The target is large ribosomal subunit protein uL18.

Target sequence: MLKKESRNELRKRKHARVRKKVFGTPERPRLCVFRSLKHIYAQIIDDTRGITLAAASTLSPEIRDRVGGKKNIEAARMVGQLIAEKAKERGITKVVFDRAGYKYHGRVAALADAAREGGLDF

Starting binder sequence: QKLSLEIPFLAGEFDELKKKLSPKERKAFKVPKEDNGYYDVEVDSKNLKELRKVYKSILKKAKAVSEFAYWMVMDLLEELNQ

Every structure and binding outcome here comes from computational prediction rather than measurement.

Does binding go down when the starting binder receives L10F+F68M?

Prediction: No, it goes up, and this candidate becomes the current lead. In a binder loop, F10 keeps leucine's contacts with target I45, G50 and I51, perhaps covering that nonpolar patch more fully. On helix 4, M68 retains target Y41 and Q43 and adds A55. Neither swap can be credited alone.

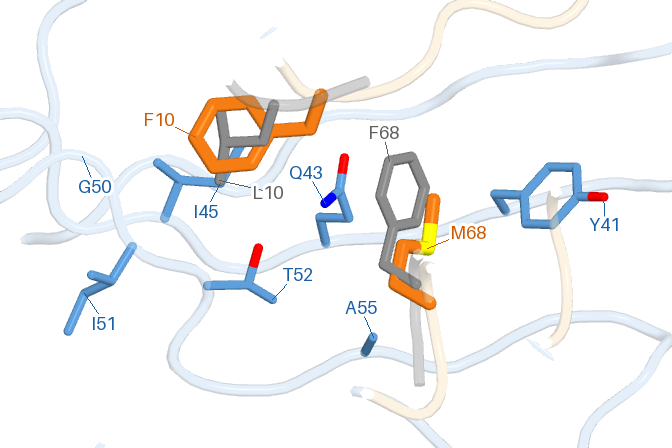
L10F+F68M near target Y41, Q43, I45, I51 and A55, with old side chains gray, new ones orange and target residues blue. The close-ups each come from a single predicted structure, whose polar contacts are dashed; the discussion ignores those that don't recur across predictions.

What binding outcome is expected for E13K+E78M+E79I relative to the current lead?

Prediction: Likely severely impaired, so the swaps are dropped. Binder E13 and E78 hydrogen-bond to target T52 and H39, respectively, while E79 rests against target L37. The candidate cannot be placed reliably on the target. Removing three acids may suit this basic protein poorly.

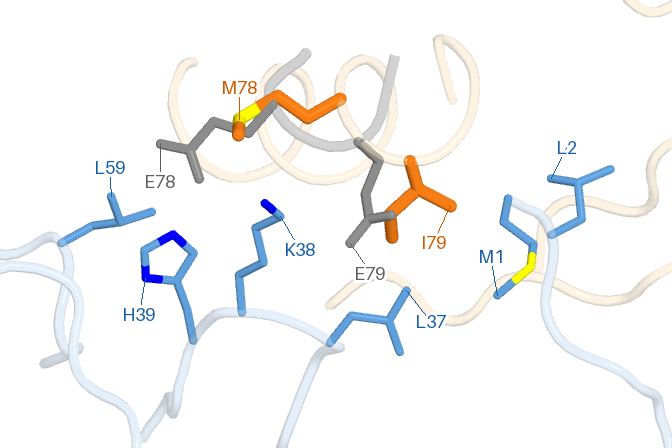
E78M+E79I near target L37, K38, H39 and L59.

What does E13D do to binding?

Prediction: Improvement. On helix 1, D13 keeps the hydrogen bond to target T52 and adds one to Q43. The charge is unchanged, so the shorter side chain may position the carboxylate better against these strand residues. E13D joins the current lead.

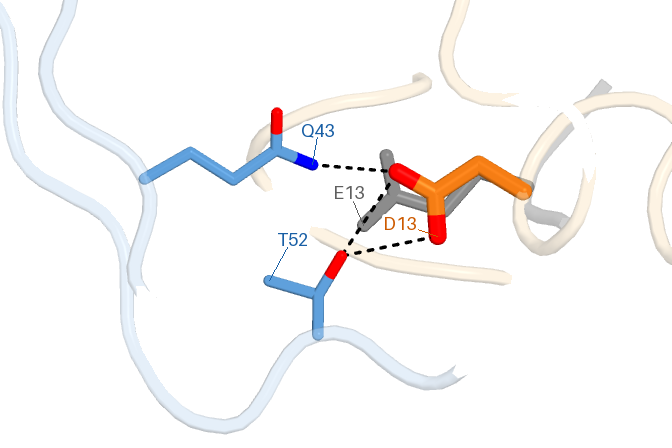
E13D beside target Q43 and T52.

Suppose E6D is introduced. What happens to binding?

Prediction: Probably little change, and E6 stays. Either acid at this loop position lies against target S36 and hydrogen-bonds to the L37 backbone, suggesting that both lengths fit. Elsewhere, binder D40 loses its packing against target K12.

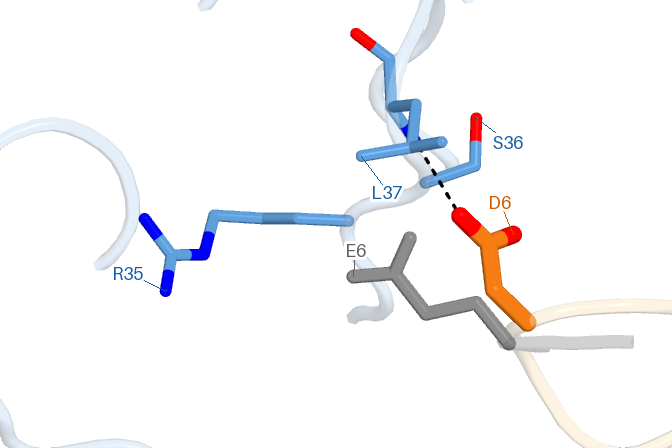
E6D beside target R35, S36 and L37.

Does binding fall after N36D+E78K?

Prediction: Yes, sharply, and the current lead stands. Binder loop residue N36 contacts target A16 and R19, bonding to R19 through its own backbone, while E78 meets target K38 and H39. No dependable bound arrangement emerges for the candidate. A lysine near target K38 could be repelled, but the swaps' effects cannot be separated.

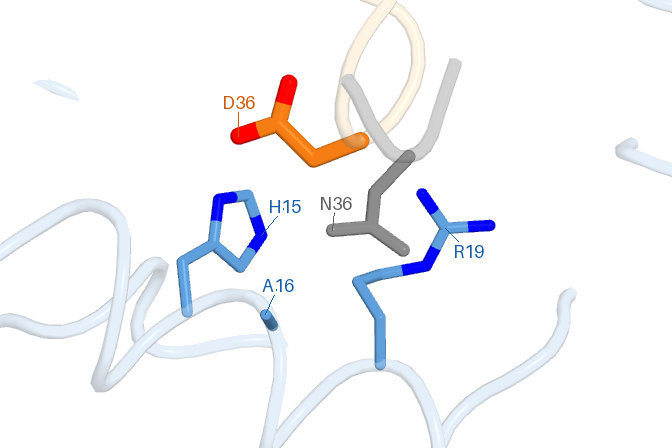
N36D overlaid on the earlier design's pose, near target H15, A16 and R19.

How is P8M+F10S+Q82R expected to bind relative to the current lead?

Prediction: Likely less well, so it is set aside. Binder M8 keeps target F34 but trades R11 for C32. S10 hydrogen-bonds to target T52 and the G50 backbone but gives up I45, and terminal residue 82 remains peripheral. The binder shifts, and its D13 loses its hydrogen bonds. The new polar contacts may not repay the lost nonpolar packing.

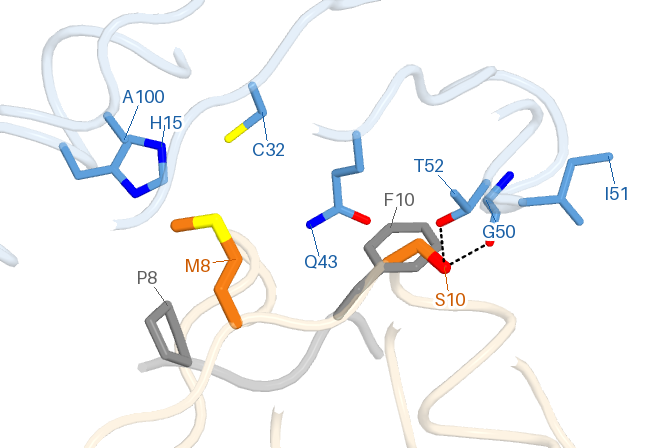
P8M+F10S near target C32, Q43, G50, I51 and T52.

Which word describes the binding consequence of D35E+M68F+W71L?

Prediction: Improvement. Where binder D35 only grazes target K12, the longer E35 reaches from its loop to form a salt bridge. The restored F68 keeps target Q43 and A55 and trades Y41 for T52. L71 retains target A55, A56, L59 and S60, shedding tryptophan's contacts with Y41 and S57. Better charge pairing and helix fit may both contribute, and all three swaps carry forward.

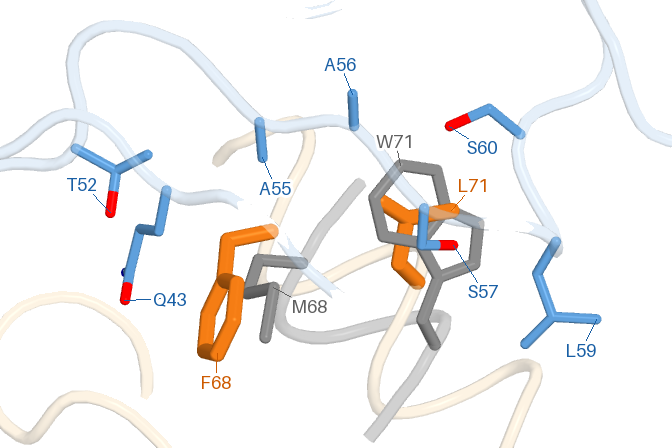
M68F+W71L near target Q43, T52, A55, A56, L59 and S60.

If the binder receives E6N+D75Q, what becomes of binding?

Prediction: Probably very little changes, and neither swap is kept. Binder N6 lets go of target S36 and L37. On helix 4, Q75 loses aspartate's hydrogen bond to target Y41 and only brushes Y41 and L59. These contacts may be dispensable, or offset by new packing of binder Y70 and M72 against target P61 and Y41.

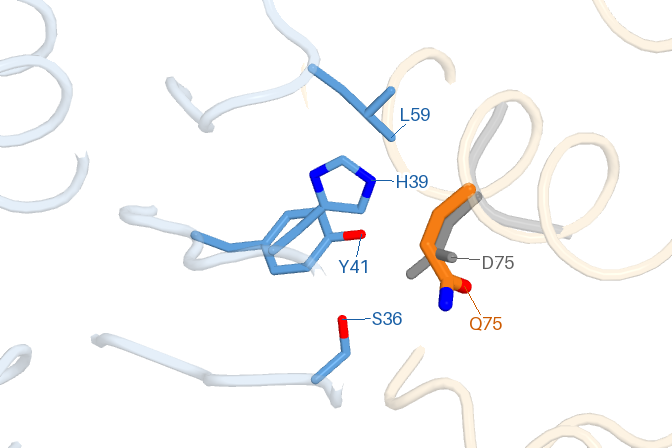
D75Q near target S36, H39, Y41 and L59.

Is binding weaker after D13S+D40Y+Q82H?

Prediction: Yes, much weaker, so the current lead stays. Binder S13 loses the hydrogen bond to target T52. In a loop, Y40 still touches target K12 but cannot form aspartate's salt bridge. H82 gains a hydrogen bond to target K38, apparently too little to compensate.

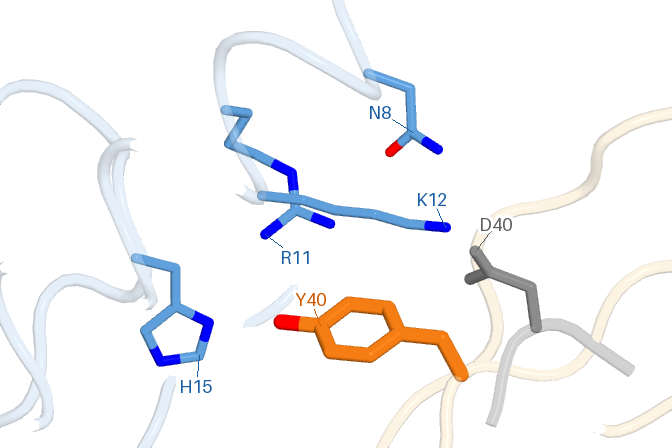
D40Y near target N8, R11, K12 and H15.

What is the expected outcome of E16K against the current lead?

Prediction: Likely comparable binding, and E16 remains. This helix 1 glutamate has no consistent partner, and lysine merely skims target I51. The position probably lies too far out for charge reversal to matter.

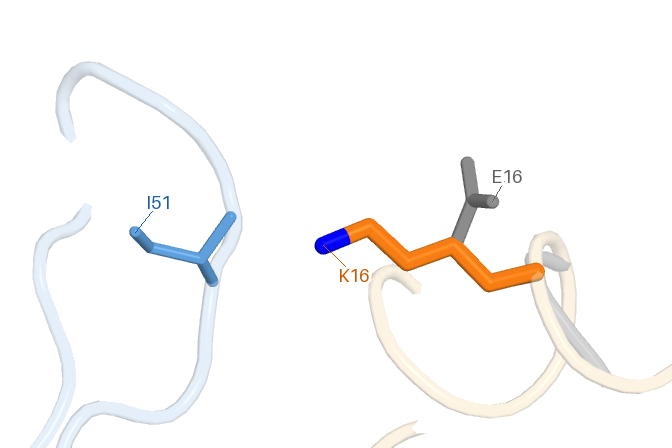
E16K beside target I51.

In brief, what does I7Q do to binding?

Prediction: A steep decline. Binder I7 nestles against target F34, S36 and Y41, whereas Q7 offers only a backbone hydrogen bond to target H15, and the binder moves. A nonpolar side chain against those aromatic rings seems to anchor this loop, and I7 stays.

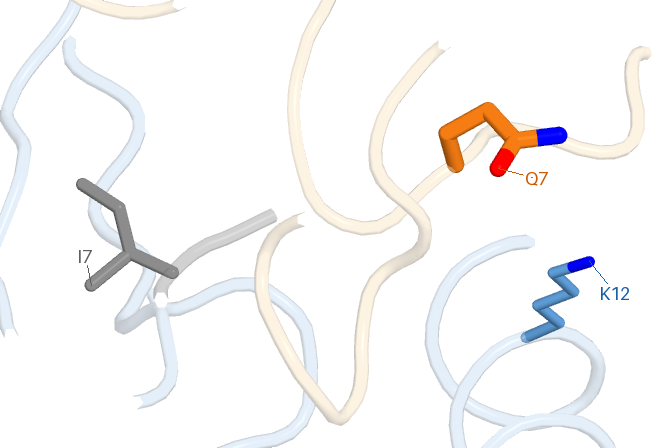
I7Q near target K12, with the old binder overlaid on the new pose.

Suppose the binder carries F68V+L71Q. How does binding respond?

Prediction: It probably weakens greatly, and the pair is discarded. The smaller V68 keeps target T52 and A55 but loses Q43. Binder Q71 hydrogen-bonds to target S57 and S60 while surrendering leucine's contacts with A55 and A56. This face of helix 4 appears to need nonpolar bulk.

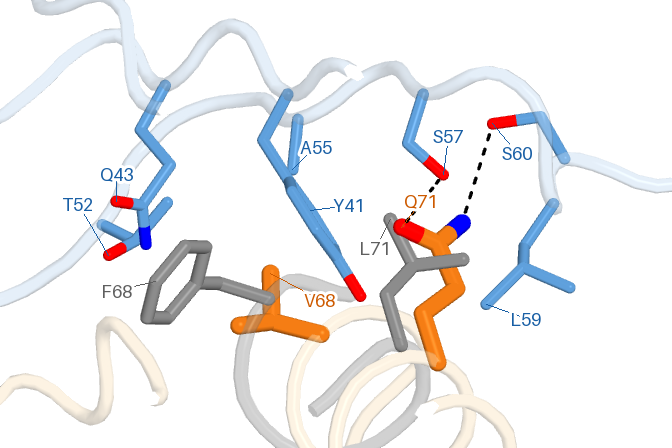
F68V+L71Q near target Q43, T52, A55, S57, L59 and S60.

Does N36Q+D75F lower binding?

Prediction: No, it stays about level, and the current lead is unchanged. Binder Q36 loses a hydrogen bond to target K12 but keeps A16 and the bond to R19, which uses the binder's backbone and so may tolerate another side chain. F75 exchanges target Y41 for H39 while retaining L59, again suggesting some freedom at this position.

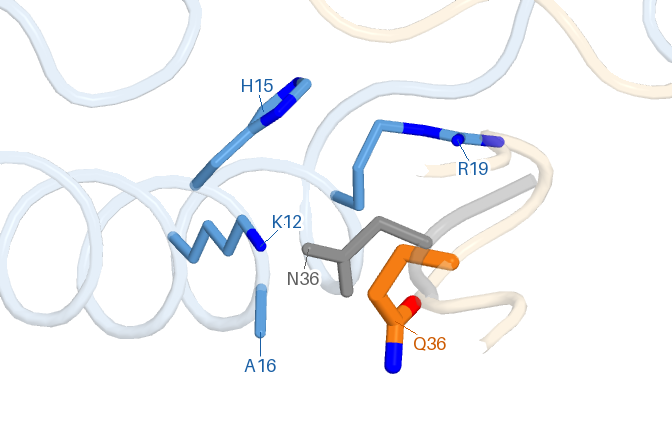
N36Q near target K12, H15, A16 and R19.

How is Y38I+E67Q+D75W expected to compare with the current lead?

Prediction: Binding is likely much impaired, so nothing carries forward. Binder I38 loses tyrosine's packing with target H15 and F34 and its hydrogen bonds to R30 and Q43. Neutral Q67 forfeits salt bridges to target K86 and R90. W75 lies across target Y41, Q43, A55 and S57, and the binder repositions. Lost polar links, added bulk or both could be responsible.

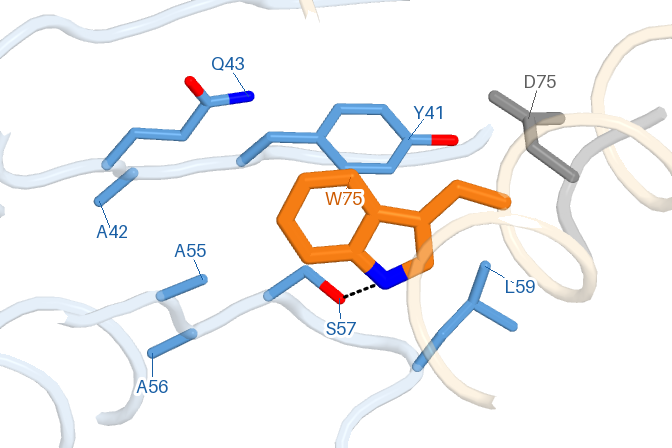
D75W near target Y41, Q43, A55, S57 and L59.

Put briefly, what is the binding consequence of N36S+F68V?

Prediction: A large decline. Serine at binder position 36 loses asparagine's hold on target K12 and A16 and scarcely reaches R19. V68 keeps target Q43 and T52 but loses A55. Both smaller side chains may leave the interface underfilled, and neither is adopted.

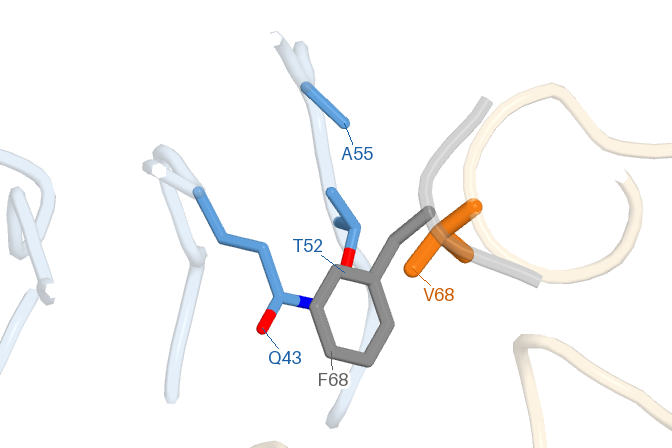
F68V beside target Q43, T52 and A55.

What happens to binding if D40L+E78D is introduced?

Prediction: It probably drops substantially, leaving the current lead in place. Binder L40 loses the salt bridge to target K12. On helix 4, D78 keeps the hydrogen bond to target H39 but loses the salt bridge to R64. Charge may matter at the first position and reach at the second.

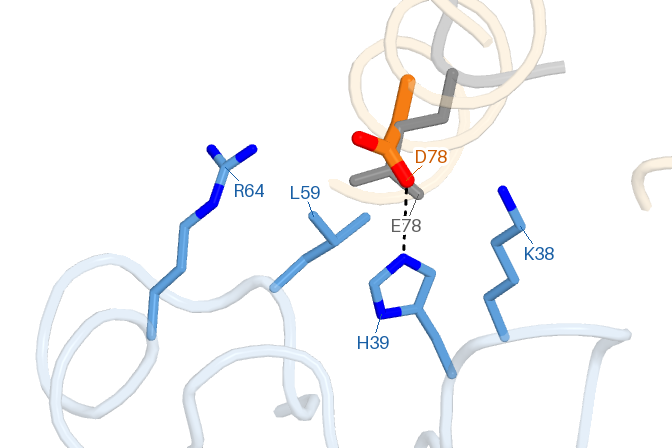
E78D near target K38, H39, L59 and R64.

Does binding go down with D13H?

Prediction: Yes, by a wide margin, so D13 stays. Histidine touches target T52 without making aspartate's hydrogen bond. Since aspartate also outperforms glutamate, this site seems to favor a compact, negatively charged acceptor.

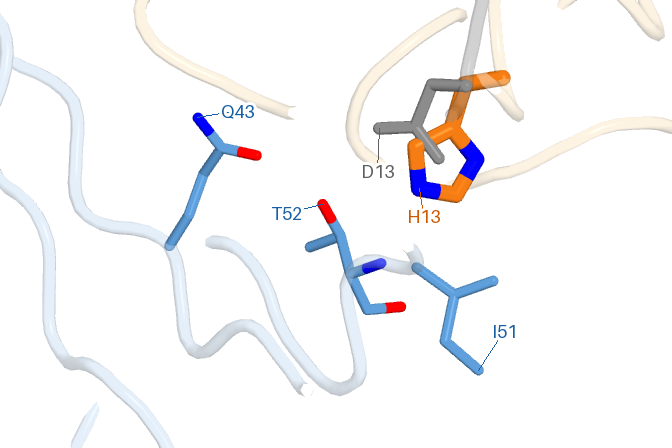
D13H near target Q43, I51 and T52.

Relative to the current lead, what binding is expected from E35L?

Prediction: Likely impaired, and E35 is retained. Leucine still lies against target K12 but cannot form the salt bridge. This lone swap suggests that the charge contributes beyond simple contact.

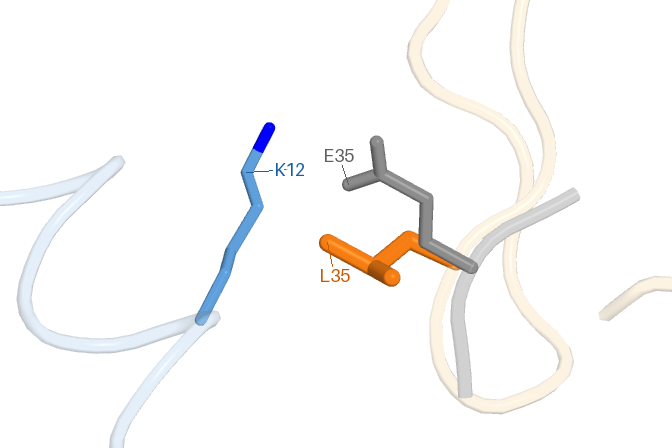
E35L beside target K12.

In short, how does P8W+F10M affect binding?

Prediction: A major decline. Binder W8 keeps target F34 and trades R11 for H15, while M10 keeps target I45, G50 and I51 but loses Q43. Binder E6 leaves target S36 and L37 for R11. These changes do not clearly explain so large a drop, though losing proline's rigidity may unsettle the loop. Neither swap is kept.

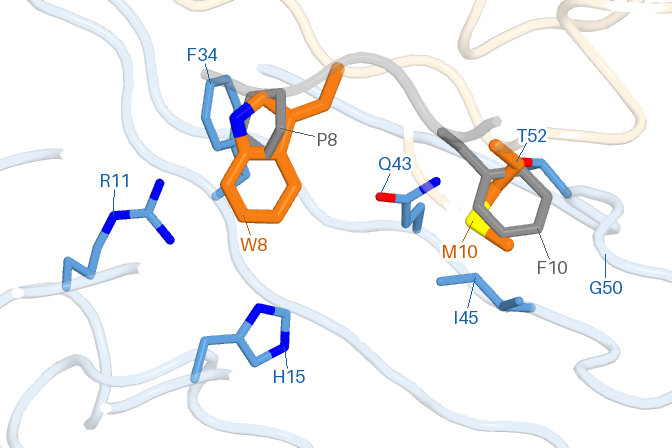
P8W+F10M near target R11, H15, F34, Q43 and I45.

The best design overall carries L10F+E13D+D35E+W71L, with position 68 back at phenylalanine, and is predicted to bind far better than the start.

Final binder sequence: QKLSLEIPFFAGDFDELKKKLSPKERKAFKVPKEENGYYDVEVDSKNLKELRKVYKSILKKAKAVSEFAYLMVMDLLEELNQ

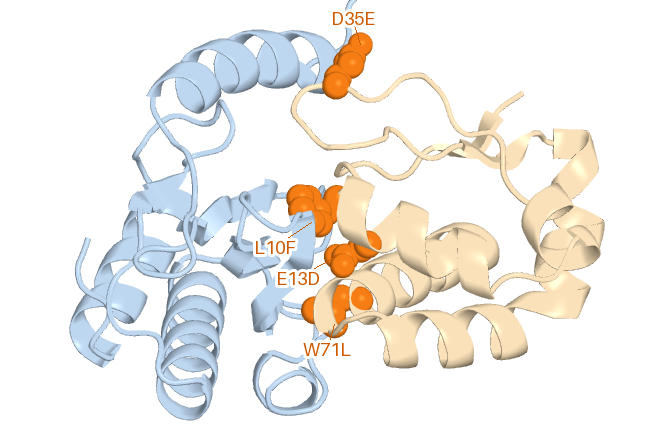
The final complex, with the target pale blue, the binder pale orange and side chains that differ from the start as orange spheres.

For this target, the predictions favor nonpolar packing supported by acids of suitable length. Single swaps give the clearest evidence: hydrophobic I7 against target F34 and Y41, short acidic D13 at target T52, and acidic E35 at target K12.

Combined swaps suggest, less directly, keeping P8 and F10 in the binder loop against the target's strands, and F68 and L71 over the surface around target A55 and L59. They also support an amide at binder position 36, an aromatic hydrogen-bonding residue at 38, and salt bridges from D40 to target K12, E67 to target K86 and R90, and E78 to target R64.

Binder positions 6, 16 and 75 tolerate some variation. The predictions disfavor making the nonpolar anchors polar, shrinking residue 68 to valine, and removing or reversing the charges that pair with the target's basic residues, even when a candidate gains hydrogen bonds in exchange.